Binder swaps against Immunity protein 42

The target is Immunity protein 42, and the binder is an 87-residue minibinder.

Target sequence: MIFGQPFEFAVFYETLEKTDDNYWKYGIFSFFIDDEIYPSKGSNYTLPIAINYLKDSQQEINSCKSVGLSLSENESELITQLAHSHGILLDSDPDDLELPDSEALGVFLSPTEISDVGFYLFYYPKDNDEECLIYSSDYGSTAKKTTLKKGTVSNVLQKLPCQEAI

Starting binder: SREERLAAALAARLRQLVDYYRDKFREIRAEAGDESEEEVLERLIAEVAEVSEWAADLLRRAFKEDIDDDDEYRELARELLRKYASQ

A model of the two together, with the target as the first chain:
């Protein structure tokens, strides 16, 4: 199942296994972003955890403000600021770095199993017409940015199924 | 091109899916007593269809057409992309 536009932004999943009570489901999960598929590890994901995380993120996306981040910075600086605002330390950070409590910038869209394999995905609104995805496939060491029409991400996420329909 | 790059990446995911079920097919076939190869395959496809009709249709095609090389998987990926590109 592909949700969204594969050449812009989409979510792909397929259930391969499920428990006898149909509660836990496991399989393939990927993001389609700007003609690429992430993460490179495609299978062995706990689908309800990933999908419900994304569905719950819609509230944060809809209320997210374009404040506190300058999109003119290079992608490495953008991902660092975004990660730090969410309490996420990067491999390039000093070992003794402690992050202050601060308001989160943007929305962190990587469910735990996805971030565990090094794929960090952040949503950030640009203005009334556009929004951005800033993402890394190497634990924040390098990053990319793509610009989307405002509402693209939330339109994809709202199509994701409820737990029972996964 | 953009389309070819995306088709190649999606093809790799489709191959992973089919390879996963080829391994399961071999396991079931090794344990099957009197069942024919066709009976084992139909039982596997029926089990997959309980989880995903889409995956069951992919497997039916990949097994019955003996899809295995990169060009064949890329064509499957293009068909899938064409289906969703107009959403």
């Amino acid at each position: 199942m592909i949700f969204g536009q594969p050449f812009e932004f989409a979510v792909f999943y397929e259930t391969l296994e499920k428990t006898d009570d149909n509660y836990w489901k496991y399989g393939i999960f990927s993001f389609f972003i700007d003609d690429e598929i992430y993460p490179s590890k495609g299978s062995n994901y706990t689908l309800p955890i990933a999908i419900n995380y994304l569905k719950d993120s819609q509230q944060e996306i809809n209320s997210c403000k374009s404040v506190g981040l300058s999109l003119s910075e290079n992608e490495s600086e953008l991902i660092t600021q975004l990660a730090h605002s969410h309490g996420i330390l990067l491999d390039s950070d000093p070992d003794d770095l402690e992050l202050p409590d601060s308001e989160a910038l943007g929305v962190f869209l990587s469910p735990t199993e996805i971030s565990d394999v090094g794929f960090y995905l952040f949503y950030y609104p640009k203005d009334n017409d556009e929004e951005c995805l800033i993402y890394s496939s190497d634990y924040g060491s390098t990053a990319k940015k793509t610009t989307l029409k405002k509402g693209t991400v939330s339109n994809v996420l709202q199509k994701l199924p409820c737990q029972e329909a996964i | 091109s953009r389309e070819e790059r995306l088709a190649a990446a999606l093809a790799a995911r489709l191959r992973q899916l089919v390879d996963y079920y080829r391994d399961k097919f071999r396991e079931i076939r090794a344990e099957a007593g009197d069942e024919s190869e066709e009976e084992v395959l139909e039982r596997l496809i029926a089990e997959v269809a309980e989880v995903s009709e889409w995956a069951a249709d992919l497997l039916r095609r990949a097994f019955k057409e003996d899809i295995d090389d990169d060009d064949e998987y890329r064509e499957l990926a293009r068909e899938l992309l064409r289906k969703y590109a107009s959403q």

All structures here are computed rather than measured, as is every verdict on whether a swap helps, hurts or preserves binding.

1. The first candidate is L81E, in the binder's fourth helix, where leucine rests against target P6. When this swap is applied, contact with the target should weaken. No reliable pose emerges, so the new contacts are unknown. A plausible reason is that a proline ring suits a greasy neighbour and offers nothing to offset a charge. The starting design stays.

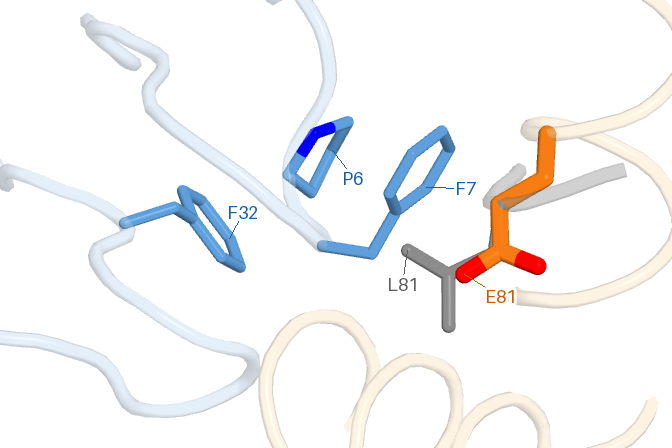
Close-up of L81E near target P6, F7 and F32, with the old side chain in gray, the new one in orange and target residues in blue. Throughout, dashed lines are the polar contacts of just the one model drawn; the discussion ignores those that don't recur across predictions.

2. This candidate pairs R13Q with Y20F in helix 1. R13 hydrogen-bonds to target S30 and the backbone of P39 and S40, and touches G42; Y20 lies against target L16 and E17 and hydrogen-bonds to the latter. Engineered into the starting design, the pair is predicted to tighten binding, and both swaps carry forward. Q13 keeps the S30 and P39 bonds, F20 only grazes target E17, and binder Q16 picks up bonds to the target backbone at S40 and G42. The shorter glutamine may leave room for Q16, but neither swap can be credited alone.

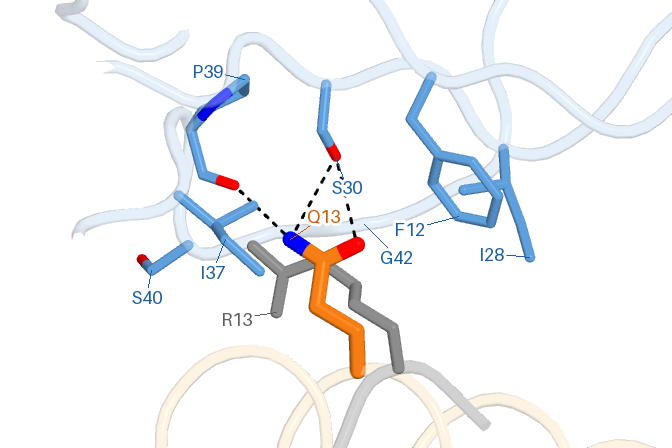
Close-up of R13Q with target S30, P39, S40 and G42.

3. A55Q replaces a helix 3 alanine that just brushes target L16. Binding-wise, the variant is predicted to be impaired, and it is dropped. Q55 hydrogen-bonds to target E14 and the T15 backbone, but neighbouring binder W54 loses target F12. Fitting in the longer side chain may cost more than its new bonds return.

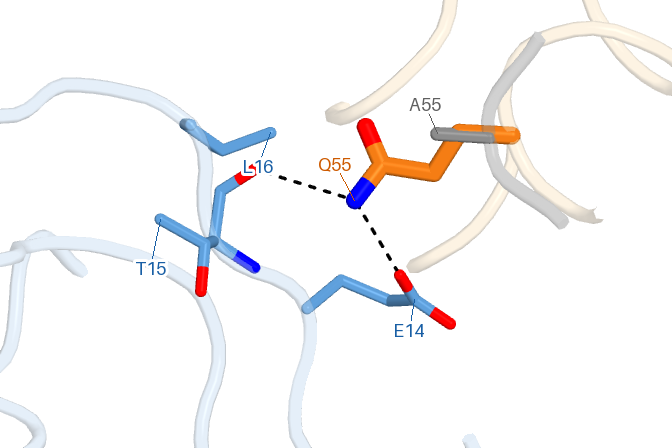
Close-up of A55Q with target E14, T15 and L16, the old binder laid onto the new pose.

4. Next come L17M and A55L together. Binder L17, in helix 1, sits against target L16 and I28, while A55 skims target L16. With both applied, binding should stay about the same, so neither is kept. M17 touches target E14 and I28, and L55 makes only light contact. Binder L10 and Q13 gain target F12, while Q13 and Q16 lose their bonds to the target backbone, so gains and losses may cancel.

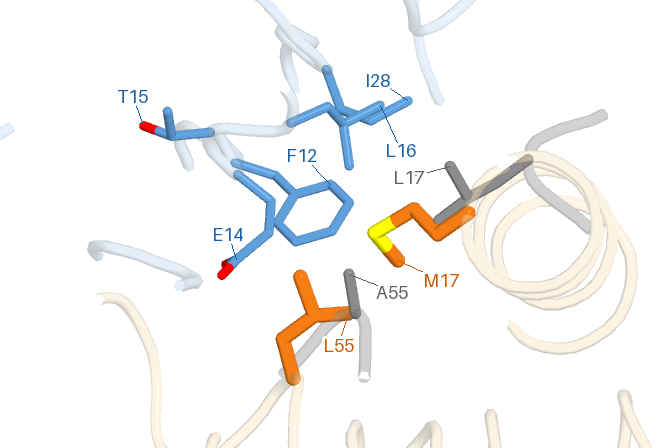
Close-up of L17M and A55L with target E14, T15, L16 and I28.

5. Y21I changes a helix 1 tyrosine that lightly touches target L16. Engineered into the best design so far, it is predicted to loosen binding and is discarded. I21 finds no lasting contact, and binder R2 loses its salt bridge to target D35, although binder K24 gains one to target E17. Isoleucine may be too short here, and its branching suits a helix less well.

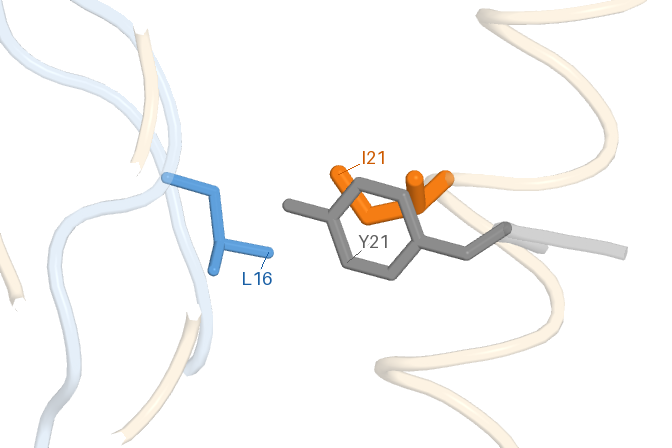
Close-up of Y21I with target L16.

6. D70E alters a helix 4 residue that has no stable contact with the target. Binding-wise, the variant is predicted to be essentially unchanged, and D70 stays. The glutamate does not engage the target either, as you might expect when the charge is preserved away from the interface.

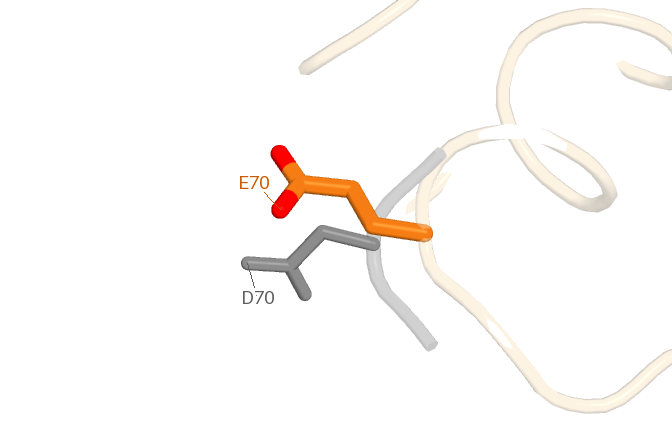
Close-up of D70E, with no target residue near enough to draw.

7. This candidate is A55L alone, again replacing the alanine that brushes target L16. When it is applied, contact should weaken, so alanine stays. L55 leans on target E14, but binder Q13 and Q16 lose their backbone bonds to target P39 and S40. Since both a polar and a greasy replacement do worse alone, size is the likely problem. The even result in candidate 4 suggests that M17 can compensate for that bulk.

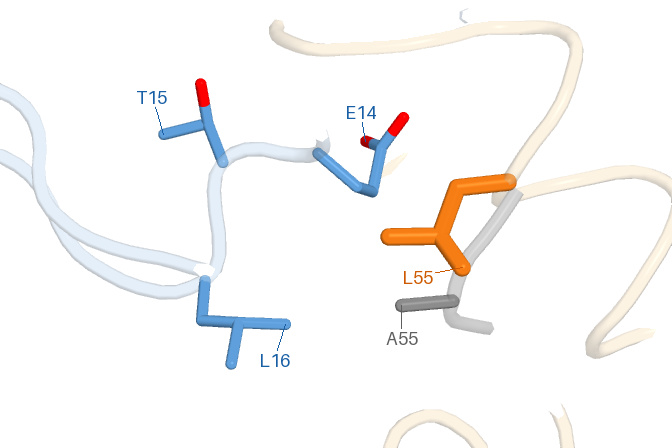
Close-up of A55L with target E14, T15 and L16.

8. A9Q swaps a helix 1 alanine that touches target I37. Engineered into the best design so far, it is predicted to tighten binding and is carried forward. Q9 lies along target E36 and I37 and hydrogen-bonds to the backbone of D35 and I37. Glutamine's amide can both donate and accept hydrogen bonds, which suits exposed backbone and apparently outweighs binder Q16 losing its bonds to target S40 and G42.

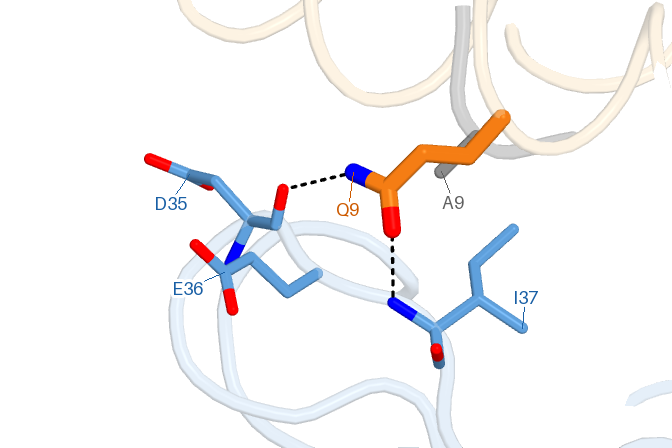
Close-up of A9Q with target D35, E36 and I37.

9. E3A shortens a glutamate near the start of helix 1 that rests against target F7. Binding-wise, the variant is predicted to be impaired, so E3 stays. Alanine still touches F7, and the contacts do not explain the drop. Glutamate may cover more of the ring, or its charge may stabilize the helix's N-terminal end.

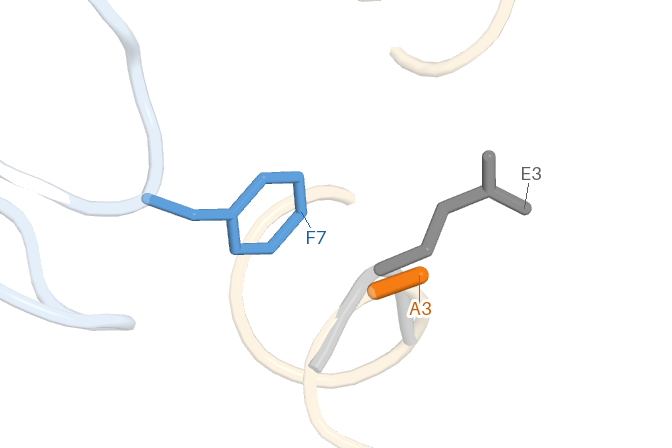
Close-up of E3A with target F7.

10. Q16E puts a charge on a helix 1 residue that now only grazes target G42. When it is applied, contact should weaken, and the swap is dropped. E16 skims target G42 and S43, while binder W54 loses target I28 and binder Y84 loses target F12. Unlike glutamine, a carboxylate cannot donate a hydrogen bond to backbone carbonyls, which may make it a poor match for this loop.

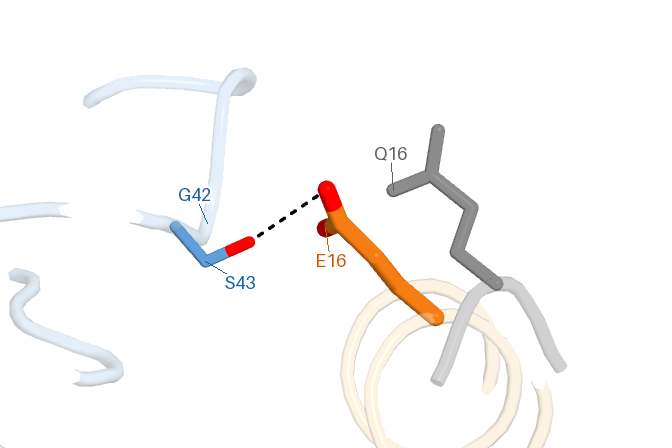
Close-up of Q16E with target G42 and S43.

11. W54L replaces a helix 3 tryptophan lying against target E14 and I28. Engineered into the best design so far, it is predicted to tighten binding and is kept. L54 touches a different patch, target M1 and I2. Binder L10 and Q13 gain target F12, and Q13 bonds to S30, though binder Q9 loses its bond to target D35. Removing the bulky ring probably lets helix 1 settle better against the target's strands.

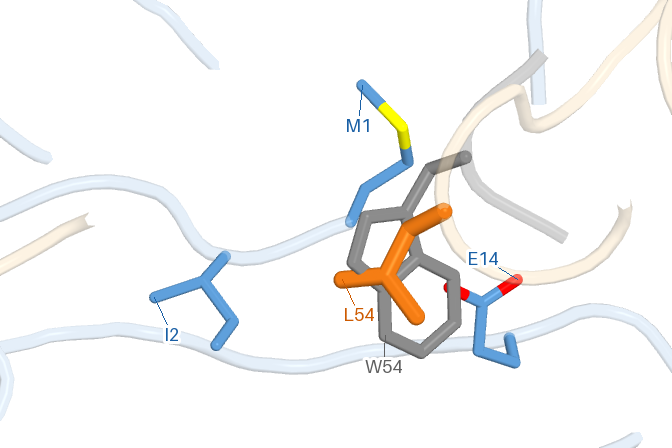
Close-up of W54L with target M1, I2 and E14, the old binder laid onto the new pose.

12. A12V changes a helix 1 alanine with no lasting target contact. Binding-wise, the variant is predicted to be about the same, and it is not adopted. Valine does not engage the target either. Binder Q9 regains its bond to target D35 while binder Q16 loses one to target S43, which looks like an even trade.

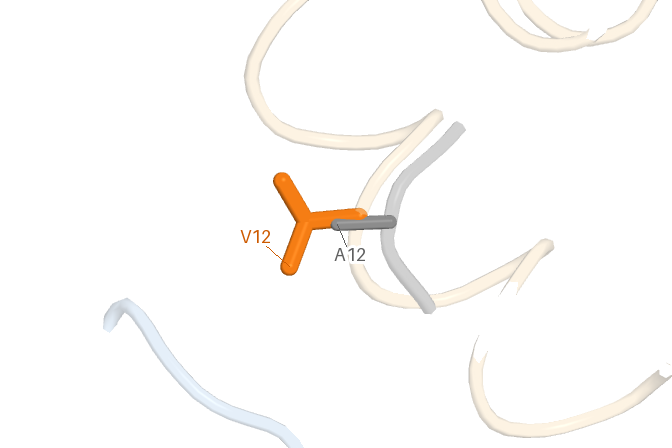
Close-up of A12V, with no target residue near enough to draw.

13. E3G removes the glutamate side chain that rests on target F7. When it is applied, contact should weaken, so E3 again stays. Glycine hardly reaches F7, and binder R2 loses its salt bridge to target D35, though binder R5 gains one to target E36. As with alanine, less cover for the ring may matter, and glycine also tends to fray a helix.

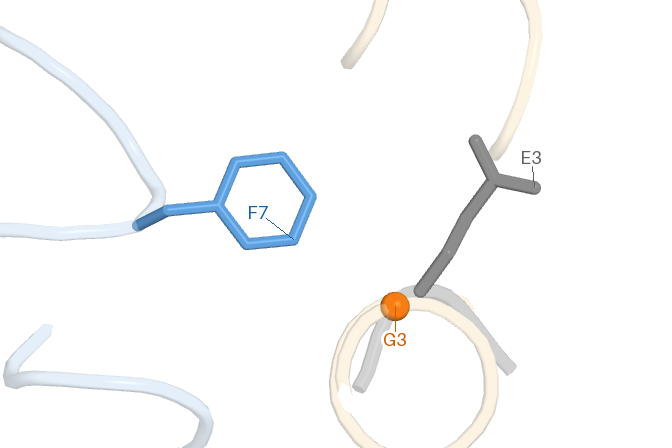
Close-up of E3G with target F7.

14. F20P replaces the helix 1 phenylalanine, which by now lies against target L16 and E17. Engineered into the best design so far, it is predicted to loosen binding and is discarded. P20 holds no contact with the target, and binder L54 loses target I2. Proline gives up the aromatic surface and lacks the backbone NH a helix needs, so packing and shape probably both suffer.

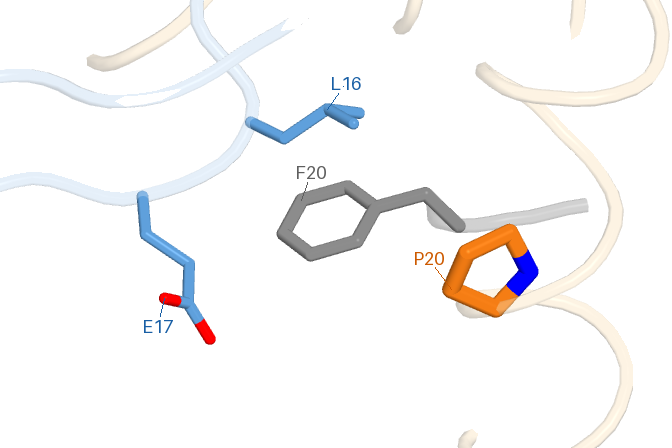
Close-up of F20P with target L16 and E17.

15. This candidate combines L17F and E53V. Binder L17 touches target E14, while E53, in helix 3, has no steady partner on the target. Binding-wise, the variant is predicted to be severely impaired, and both swaps are dropped. F17 touches target E14 and L16, V53 stays unengaged, and binder Q13 and S52 lose target F12 and M1 respectively. A rigid ring may crowd a spot that tolerated flexible methionine, or valine may destabilize helix 3; the two effects cannot be separated.

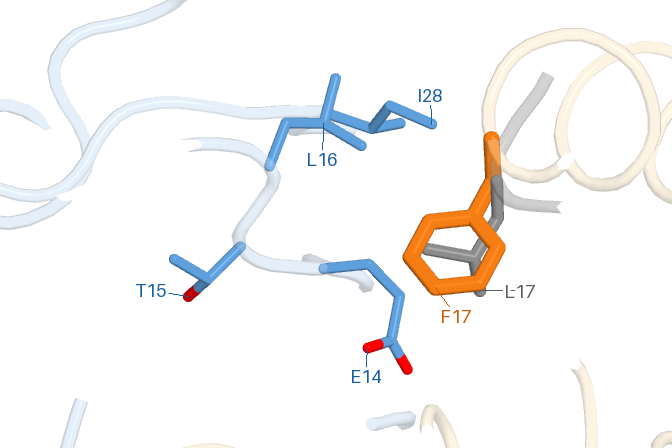
Close-up of L17F with target E14, T15, L16 and I28.

16. E3Y and L10A are both in helix 1, where E3 meets target F7 and L10 sits against target F12 and I37. When they are applied, contact should weaken sharply, so neither is kept. Y3 still touches F7, but A10 loses F12 and only grazes I37. Binder R2 also loses its salt bridge to target D35. A hydrophobic gap at position 10 is a likely cause, but the other replacements of E3 also do worse, so the blame may be shared.

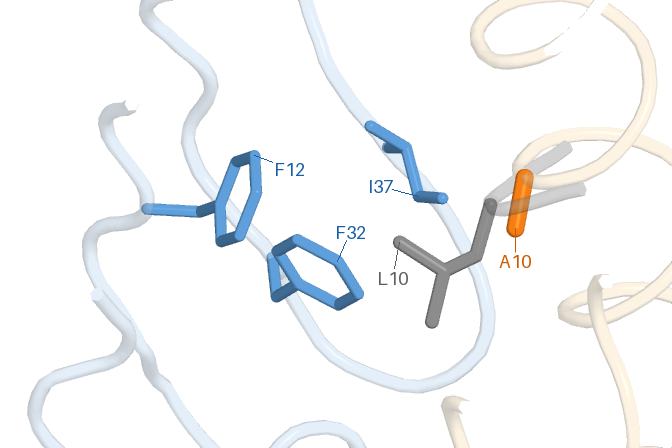
Close-up of L10A with target F12, F32 and I37.

17. V51R changes a helix 2 valine that now only skims target M1 and I166. Engineered into the best design so far, it is predicted to tighten binding and is kept. R51 lies against target T15, despite the like charge of target K18 nearby. Binder R2 gains a salt bridge to target D34, binder Q9 bonds to the target D35 backbone, and binder Q16 reaches target I28. Arginine's reach and these wider adjustments probably outweigh the repulsion.

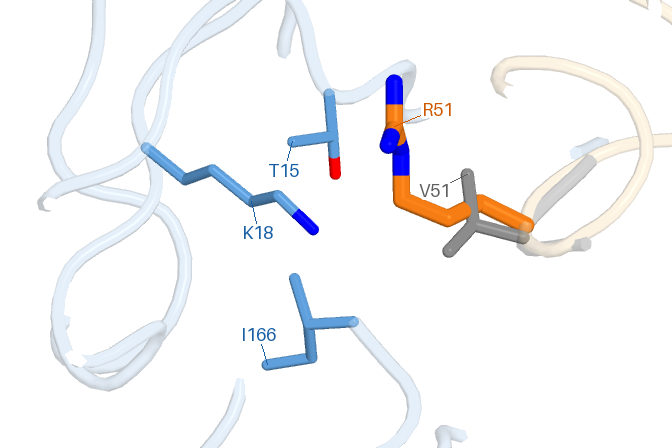
Close-up of V51R with target T15, K18 and I166.

The best design overall is candidate 17, which carries A9Q, R13Q, Y20F, V51R and W54L. It has a confidently modelled interface and is predicted to bind far better than the start.

Final binder: SREERLAAQLAAQLRQLVDFYRDKFREIRAEAGDESEEEVLERLIAEVAERSELAADLLRRAFKEDIDDDDEYRELARELLRKYASQ

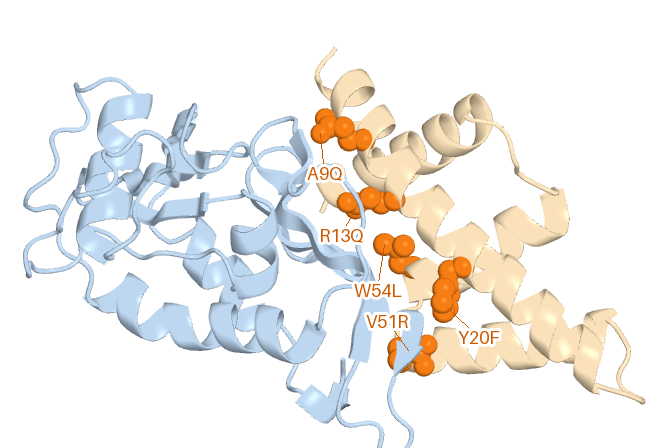
The whole final complex, with the target in pale blue, the binder in pale orange and side chains that differ from the start as orange spheres.

So what does this target want? The predictions favor a binder whose first helix carries most of the interface, with leucines at 6 and 10 covering the hydrophobic surface of target P6, F7, F12, F32 and I37. Binder L81 and Y84 add cover around target P6, and leucine does better than tryptophan at 54, beside target M1 and I2. Aromatics at binder 20 and 21 suit target L16.

Among polar residues, the predictions favor neutral glutamines at binder 9, 13 and 16, bonding to target S30 and the backbone at D35, I37 and G42, although Q13 was only introduced together with F20. Binder R2 and R5 complement target D34 and D35, glutamate is preferred at 3, and arginine at 51 reaches target T15.

They disfavor negative charge at binder 16 or 81, extra bulk at 55 on its own, alanine or glycine at 3, proline at 20 and isoleucine at 21. The largest predicted losses come from L17F with E53V and from E3Y with L10A, while conservative swaps at the non-contacting positions 12 and 70 make little difference.